# Side chains at a minibinder interface with a BT-3987-like protein

The starting design is a 64-residue minibinder that lays two helices against a BT-3987-like N-terminal domain-containing protein from Sphingobacteriaceae. All structures and binding effects here are computed, and none is measured.

Target: MKRISLYTTVIGLALISSLSSCLKDDSQPDFTQNQPIIELPVGSSAGNGGGNSIAASTPAGTAAADYFIYVNYAAPEANPSDVTVTLAVSEAALTKFNQVNGTAYPILPIAAYTLTSNKVVIPTGQRQVKFPVKINTTMLDPKIKYALPFSITDGGGFTVSGNFGTLISIITLTSQ

Starting binder: DKYSFKFNFDEGKPSPFVKQLIKEAIQSIEAAEEGKITEEQAINYLKYLLQRYKDEVEIKKKMQ

This is the structural model for those sequences.
């Protein structure tokens, strides 16, 4: 056990203890896993079981607007080989998000987006990769926020994050 | 987002991502105190959480 890691842990613990009363809940990760985890980073969660979302903007009236999310290999060391990650649109994740948060975001219609592939490769040593989406916003009502819910369905041999394996993009269409 | 960030500065609240990491850190410490995992397992989990935070910061910079 490294002494430097212990000091970092002790300092982090001192800062955490002041917040513990607001952060308790019943869910618990598998703390015995020291293996790499595949995740969808950058989202935010209310901590209510509704999952992670990210506020995104794309221009309205655009036949092929570019959008992407990141896919990340989370481990102390960078990935030693290429990692092929598979994603899917998860309507169930959006249904749960809306139910828990009291929202009613409609799913982005399948006809309005194109995926290059349902897979991406995290190149050796890079930790993360962009998962690209093309969106035809000419088909969409600019007054509506559409949701694009992605879940990781295969982590390329690695564990998918229980808390960060799903990311729901809430898309605002910008005028002009 | 109603959670604006640095809890040891200005308005001082951690982001929802940081709150989740803190919650998991507390849970790992509690699991070690209860004897469900070893201290080494808890420390290794905290190293994992720190790397996830670093990755989050780096990715947010790329998104500017």
């Amino acid at each position: 056990m490294k002494r430097i890691s212990l000091y970092t842990t002790v300092i982090g613990l001192a800062l955490i203890s002041s917040l513990s009363s607001c952060l308790k809940d019943d869910s618990q990760p598998d703390f015995t896993q020291n293996q790499p985890i595949i995740e969808l980073p950058v989202g935010s969660s209310a901590g209510n079981g509704g999952g992670n979302s990210i506020a995104a903007s794309t221009p309205a009236g655009t036949a092929a607007a570019d959008y992407f999310i990141y896919v990340n290999y989370a481990a102390p060391e960078a990935n030693p080989s290429d990692v092929t990650v598979t994603l899917a649109v998860s309507e169930a994740a959006l249904t749960k998000f809306n139910q828990v948060n009291g929202t009613a975001y409609p799913i982005l219609p399948i006809a309005a987006y194109t995926l290059t592939s349902n897979k991406v490769v995290i190149p050796t040593g890079q930790r993360q990769v962009k998962f690209p989406v093309k969106i035809n916003t000419t088909m969409l009502d600019p007054k509506i926020k559409y949701a694009l819910p992605f879940s990781i369905t295969d982590g390329g041999g690695f564990t998918v994050s229980g808390n960060f394996g799903t990311l729901i993009s809430i898309i605002t269409l910008t005028s002009q | 987002d109603k959670y604006s960030f640095k809890f040891n500065f200005d308005e001082g609240k951690p982001s929802p991502f940081v709150k989740q990491l803190i919650k998991e850190a507390i849970q790992s410490i509690e699991a070690a105190e209860e004897g469900k995992i070893t201290e080494e397992q808890a420390i290794n989990y905290l190293k994992y959480l720190l790397q996830r935070y670093k990755d989050e910061v780096e990715i947010k910079k790329k998104m500017q």

The binder's first helix rests against target Phe31, Ser44 and Phe164. Its second runs from target Phe31 past Ala74 to Val42 and Tyr70, with a salt bridge between binder Arg52 and target Glu39. Each variant modifies the running best, initially this design, and every substitution is in the binder.

## The second helix and the N-terminal segment

Binder Asp55, changed by p.Asp55Ser, hydrogen-bonds from the second helix to target Asn72 and pairs with Arg127, but lies near the similarly charged Glu39. The substitution seems favorable to predicted binding and is carried forward. Serine only grazes the target, while the binder shifts so that its Ser4 and Phe5 reach the target's Ala56–Thr58 strand. The benefit may come from that repositioning or from reduced repulsion.

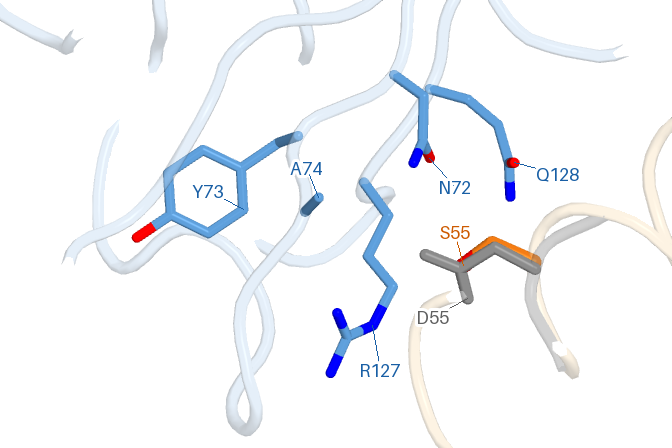
p.Asp55Ser near target Asn72 and Arg127, with the old side chain gray, the new one orange and target residues blue. Here and below, any dashes link polar atoms that lie close in one sampled model; only those that persist from model to model count as bonds in the text.

In the binder's strand, p.Asn8Tyr replaces a residue that pairs backbone to backbone with target Ala55. With this substitution, predicted binding weakens sharply. No reliable pose emerges, so it is only an inference that tyrosine is too large here.

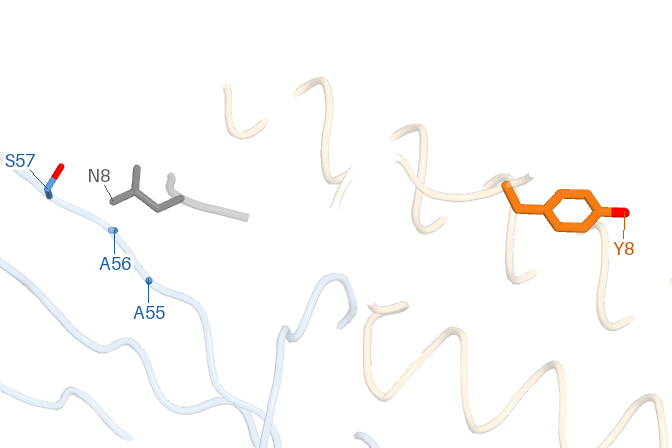
p.Asn8Tyr beside target Ala55, Ala56 and Ser57.

Next, p.Ser4Asp alters a binder loop residue that makes a backbone hydrogen bond with target Thr58. Expected affinity: essentially unchanged. Aspartate keeps that bond and adds others to the backbone of target Asp66, but the neighboring negative charges may cancel the gain.

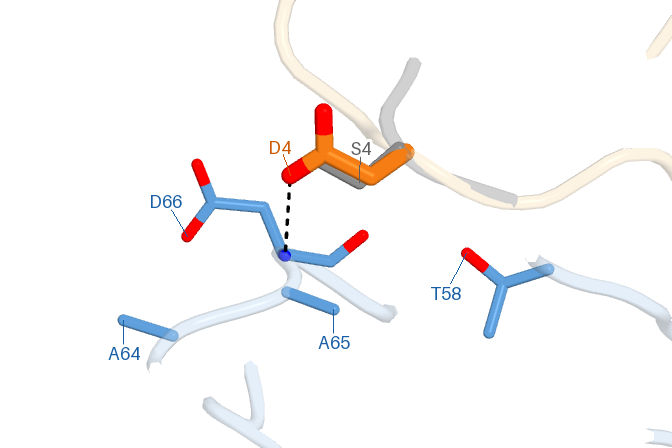
p.Ser4Asp beside target Thr58, Ala65 and Asp66.

Binder Ser55, in light contact with target Asn72, Arg127 and Gln128, is the site of p.Ser55Tyr. The computed effect on binding is strongly unfavorable. The complex cannot be modelled with confidence; a rigid ring may simply not fit.

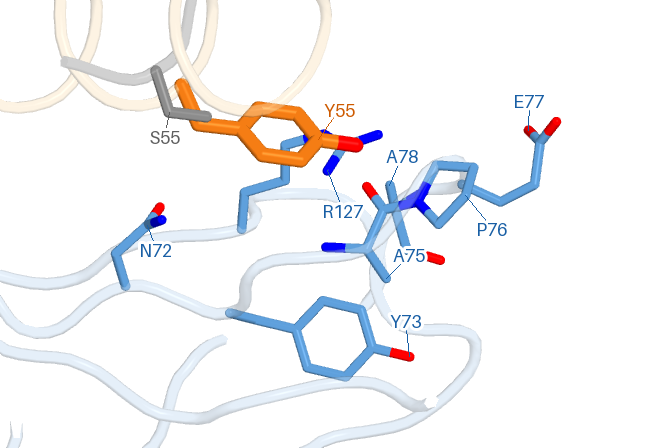
p.Ser55Tyr near target Asn72, Pro76 and Arg127.

One helical turn away, p.Gln51Lys replaces a glutamine resting against target Pro76 and Arg127. This variant's predicted affinity is far lower than that of the running best. There is no dependable pose to inspect, though repulsion between lysine and target Arg127 is plausible.

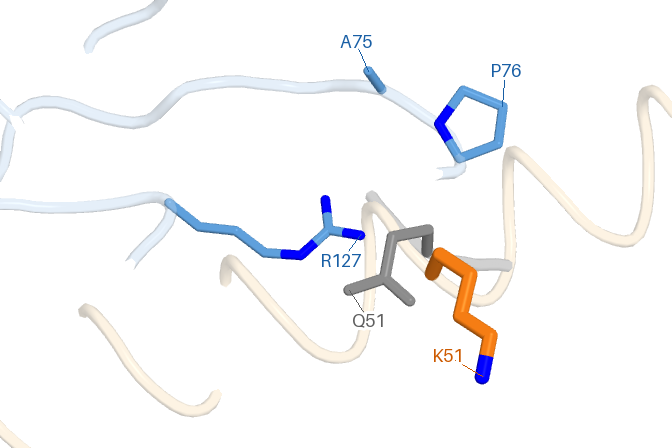
p.Gln51Lys near target Ala75, Pro76 and Arg127.

In the binder's N-terminal loop, p.Tyr3Asn replaces a tyrosine with no lasting target contact. The modelled advantage goes to the variant, which becomes the running best. Binder Asn3 forms a backbone hydrogen bond with target Asp66, and binder Gln51 gains a hydrogen bond to target Arg127. Asparagine may help the loop settle against the target's strand.

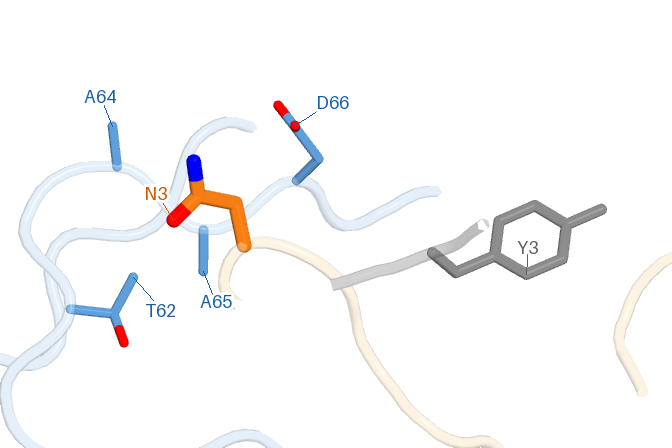
p.Tyr3Asn beside target Ala65 and Asp66.

## Across both helices

Binder Tyr45, changed by p.Tyr45His, leans from the second helix onto target Phe31. The substitution seems inconsequential for predicted binding and is not kept. Histidine merely brushes target Phe31 and Asn34, suggesting that the tyrosine's packing contributes little.

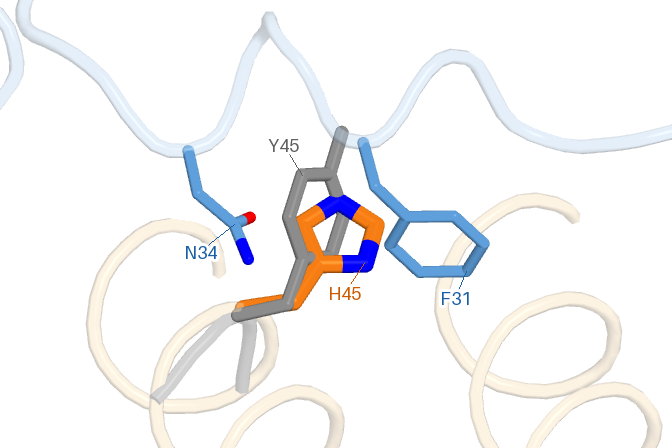
p.Tyr45His near target Phe31 and Asn34.

On the first helix, p.Glu30Lys reverses a charge that has no stable partner on the target. Binding is expected to stay about the same, and glutamate remains. Lysine finds no partner either, which probably explains the indifference.

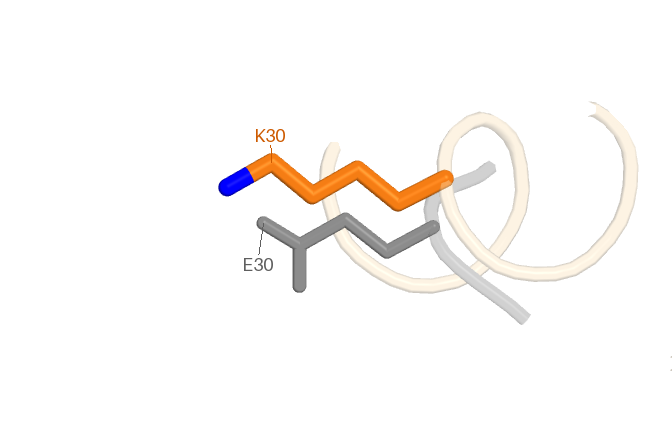
p.Glu30Lys, with no target residue close enough to draw.

With p.Arg52Met, the binder gives up the arginine that pairs with target Glu39 and touches Ala74. Predicted affinity: about unchanged, so arginine stays. Methionine retains the Ala74 contact, and new contacts from binder Tyr48 to target Asn34 and Gln35 may offset the lost salt bridge.

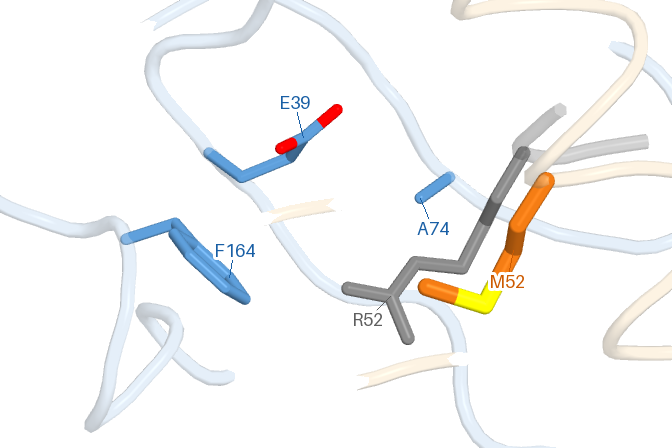
p.Arg52Met near target Glu39, Ala74 and Phe164.

Binder Ser55 now hydrogen-bonds to target Asn72, and p.Ser55Gln lengthens that side chain. The computed effect on binding is negligible. Glutamine preserves the bond and reaches target Arg127, so the site appears to accommodate a longer polar group if it is flexible.

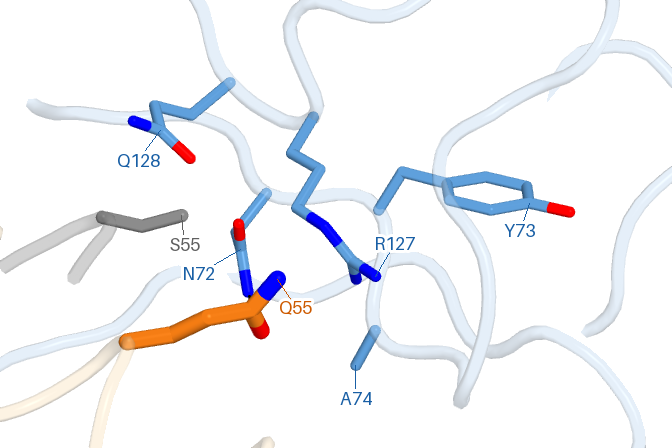
p.Ser55Gln near target Asn72, Arg127 and Gln128.

On the same helix, p.Tyr48Trp enlarges a ring lying against target Ile37, Ala74, Ala75 and Pro76. The variant's modelled affinity exceeds that of the running best, and tryptophan is carried forward. It spans target Asn34, Gln35 and Pro36 as well as Ala75 and Pro76. The broader ring probably fits better between these proline-containing loops.

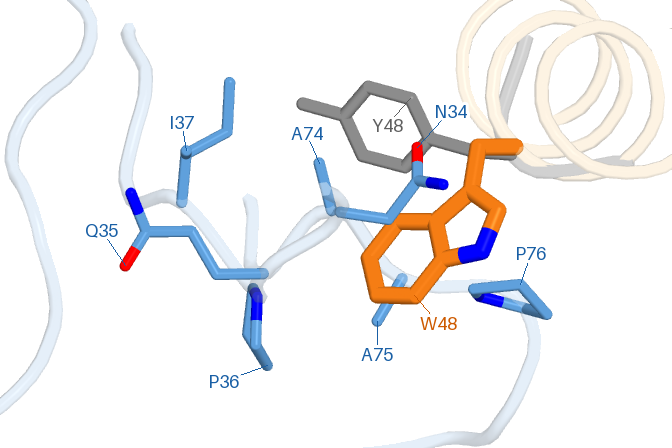
p.Tyr48Trp among target Asn34, Pro36, Ala75 and Pro76.

## The strand pairing and the far end of the second helix

In the binder's strand, p.Phe7Leu shrinks a side chain nestled against target Ile54, Ala56, Tyr67 and Phe68. The predicted advantage goes to the running best. Leucine still touches Ile54 and Ala56 but loses the aromatic partners, and binder Asn3 loses its bond to target Asp66. This patch likely needs the ring's reach.

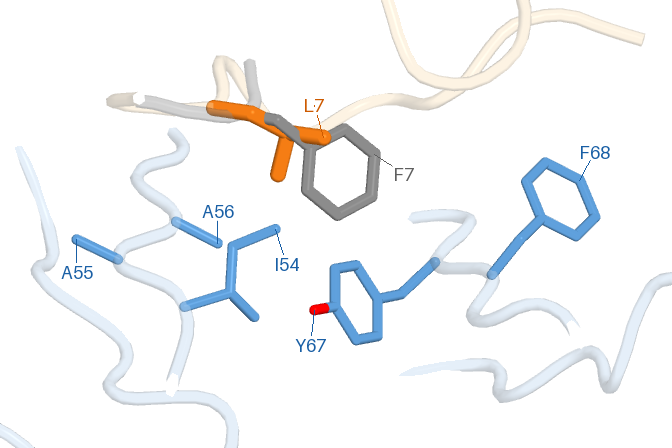
p.Phe7Leu among target Ile54, Ala56, Tyr67 and Phe68.

Binder Glu56, shortened by p.Glu56Asp, touches target Val42 from the second helix and hydrogen-bonds to its backbone. The substitution appears to make little difference to modelled binding. Aspartate scarcely reaches Val42, suggesting that the hydrogen bond is dispensable.

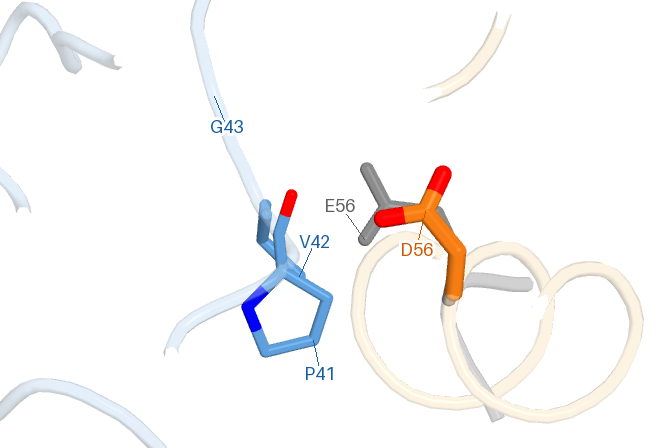
p.Glu56Asp beside target Pro41, Val42 and Gly43.

Alternatively, p.Glu56Tyr puts a ring in place of that glutamate against target Val42. Binding is predicted to strengthen, and this becomes the running best. Tyrosine keeps the packing without the hydrogen bond, perhaps because an aromatic face suits valine better than a carboxylate does.

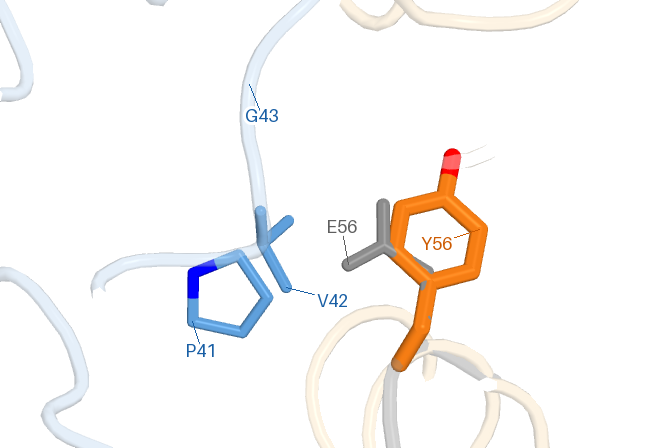
p.Glu56Tyr beside target Pro41, Val42 and Gly43.

Back in the loop, p.Asn3Leu replaces the asparagine whose backbone bonds to target Asp66. Computed affinity: much the same, so asparagine stays. Leucine trades that bond for packing against target Phe68, apparently an even exchange.

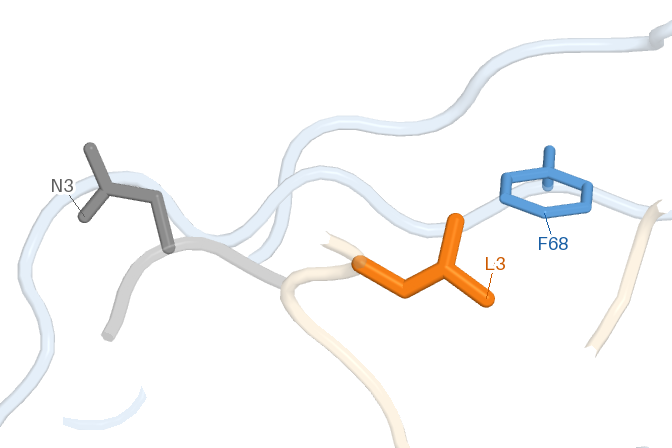
p.Asn3Leu beside target Phe68.

The variant p.Asn8His/p.Glu30Lys/p.Ser55Asp changes several binder sites together. Beforehand, Asn8 pairs with target Ala55, Glu30 has no steady partner, and Ser55 hydrogen-bonds to target Asn72. The predicted effect on binding is favorable, and all three substitutions are kept.

Binder His8 preserves the backbone pairing, touches target Ala56, and adds a hydrogen bond to Ser57 and a backbone hydrogen bond with Ser44. Binder Lys30 finds no partner, while binder Asp55 bonds to target Asn72 and restores the salt bridge with Arg127. No substitution can take sole credit, although p.Glu30Lys alone is neutral in an earlier background. The return of aspartate suggests that the preference at position 55 may depend on the surrounding pose.

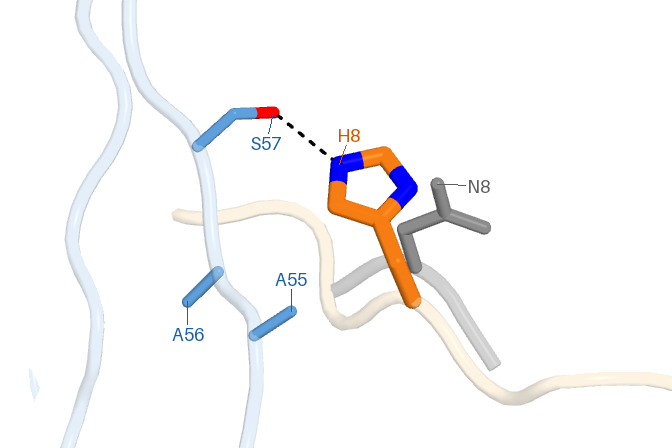
p.Asn8His beside target Ala55, Ala56 and Ser57.

## The whole interface

The best design overall carries p.Tyr3Asn/p.Asn8His/p.Glu30Lys/p.Tyr48Trp/p.Glu56Tyr. Its interface is modelled with confidence, and its predicted binding is far better than that of the starting design.

Final binder: DKNSFKFHFDEGKPSPFVKQLIKEAIQSIKAAEEGKITEEQAINYLKWLLQRYKDYVEIKKKMQ

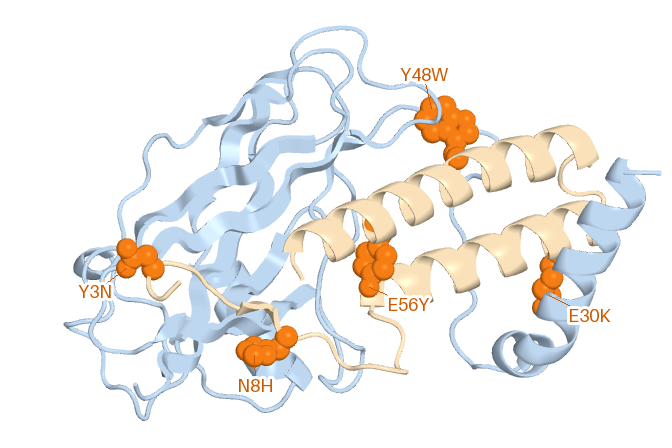
The whole complex, with the target pale blue, the binder pale orange and side chains that differ from the start as orange spheres.

The predictions favor a binder that pairs a strand with target Ala55–Ser57 and covers the adjoining hydrophobic patch with its own Phe5 and Phe7. Phenylalanine does better than leucine at binder position 7, while position 8 accommodates histidine or asparagine. At position 3, asparagine improves on tyrosine, and leucine does about as well as asparagine.

Along the second helix, they favor tryptophan at position 48, between target Pro36 and Pro76, and tyrosine at 56, against target Val42. Near target Asn72 and Arg127, they support glutamine at binder position 51 and a small or flexible polar side chain at 55. Binder positions 30, 45 and 52 tolerate the replacements tried. The choices to avoid, given their large predicted losses, are tyrosine at 8 or 55 and lysine at 51.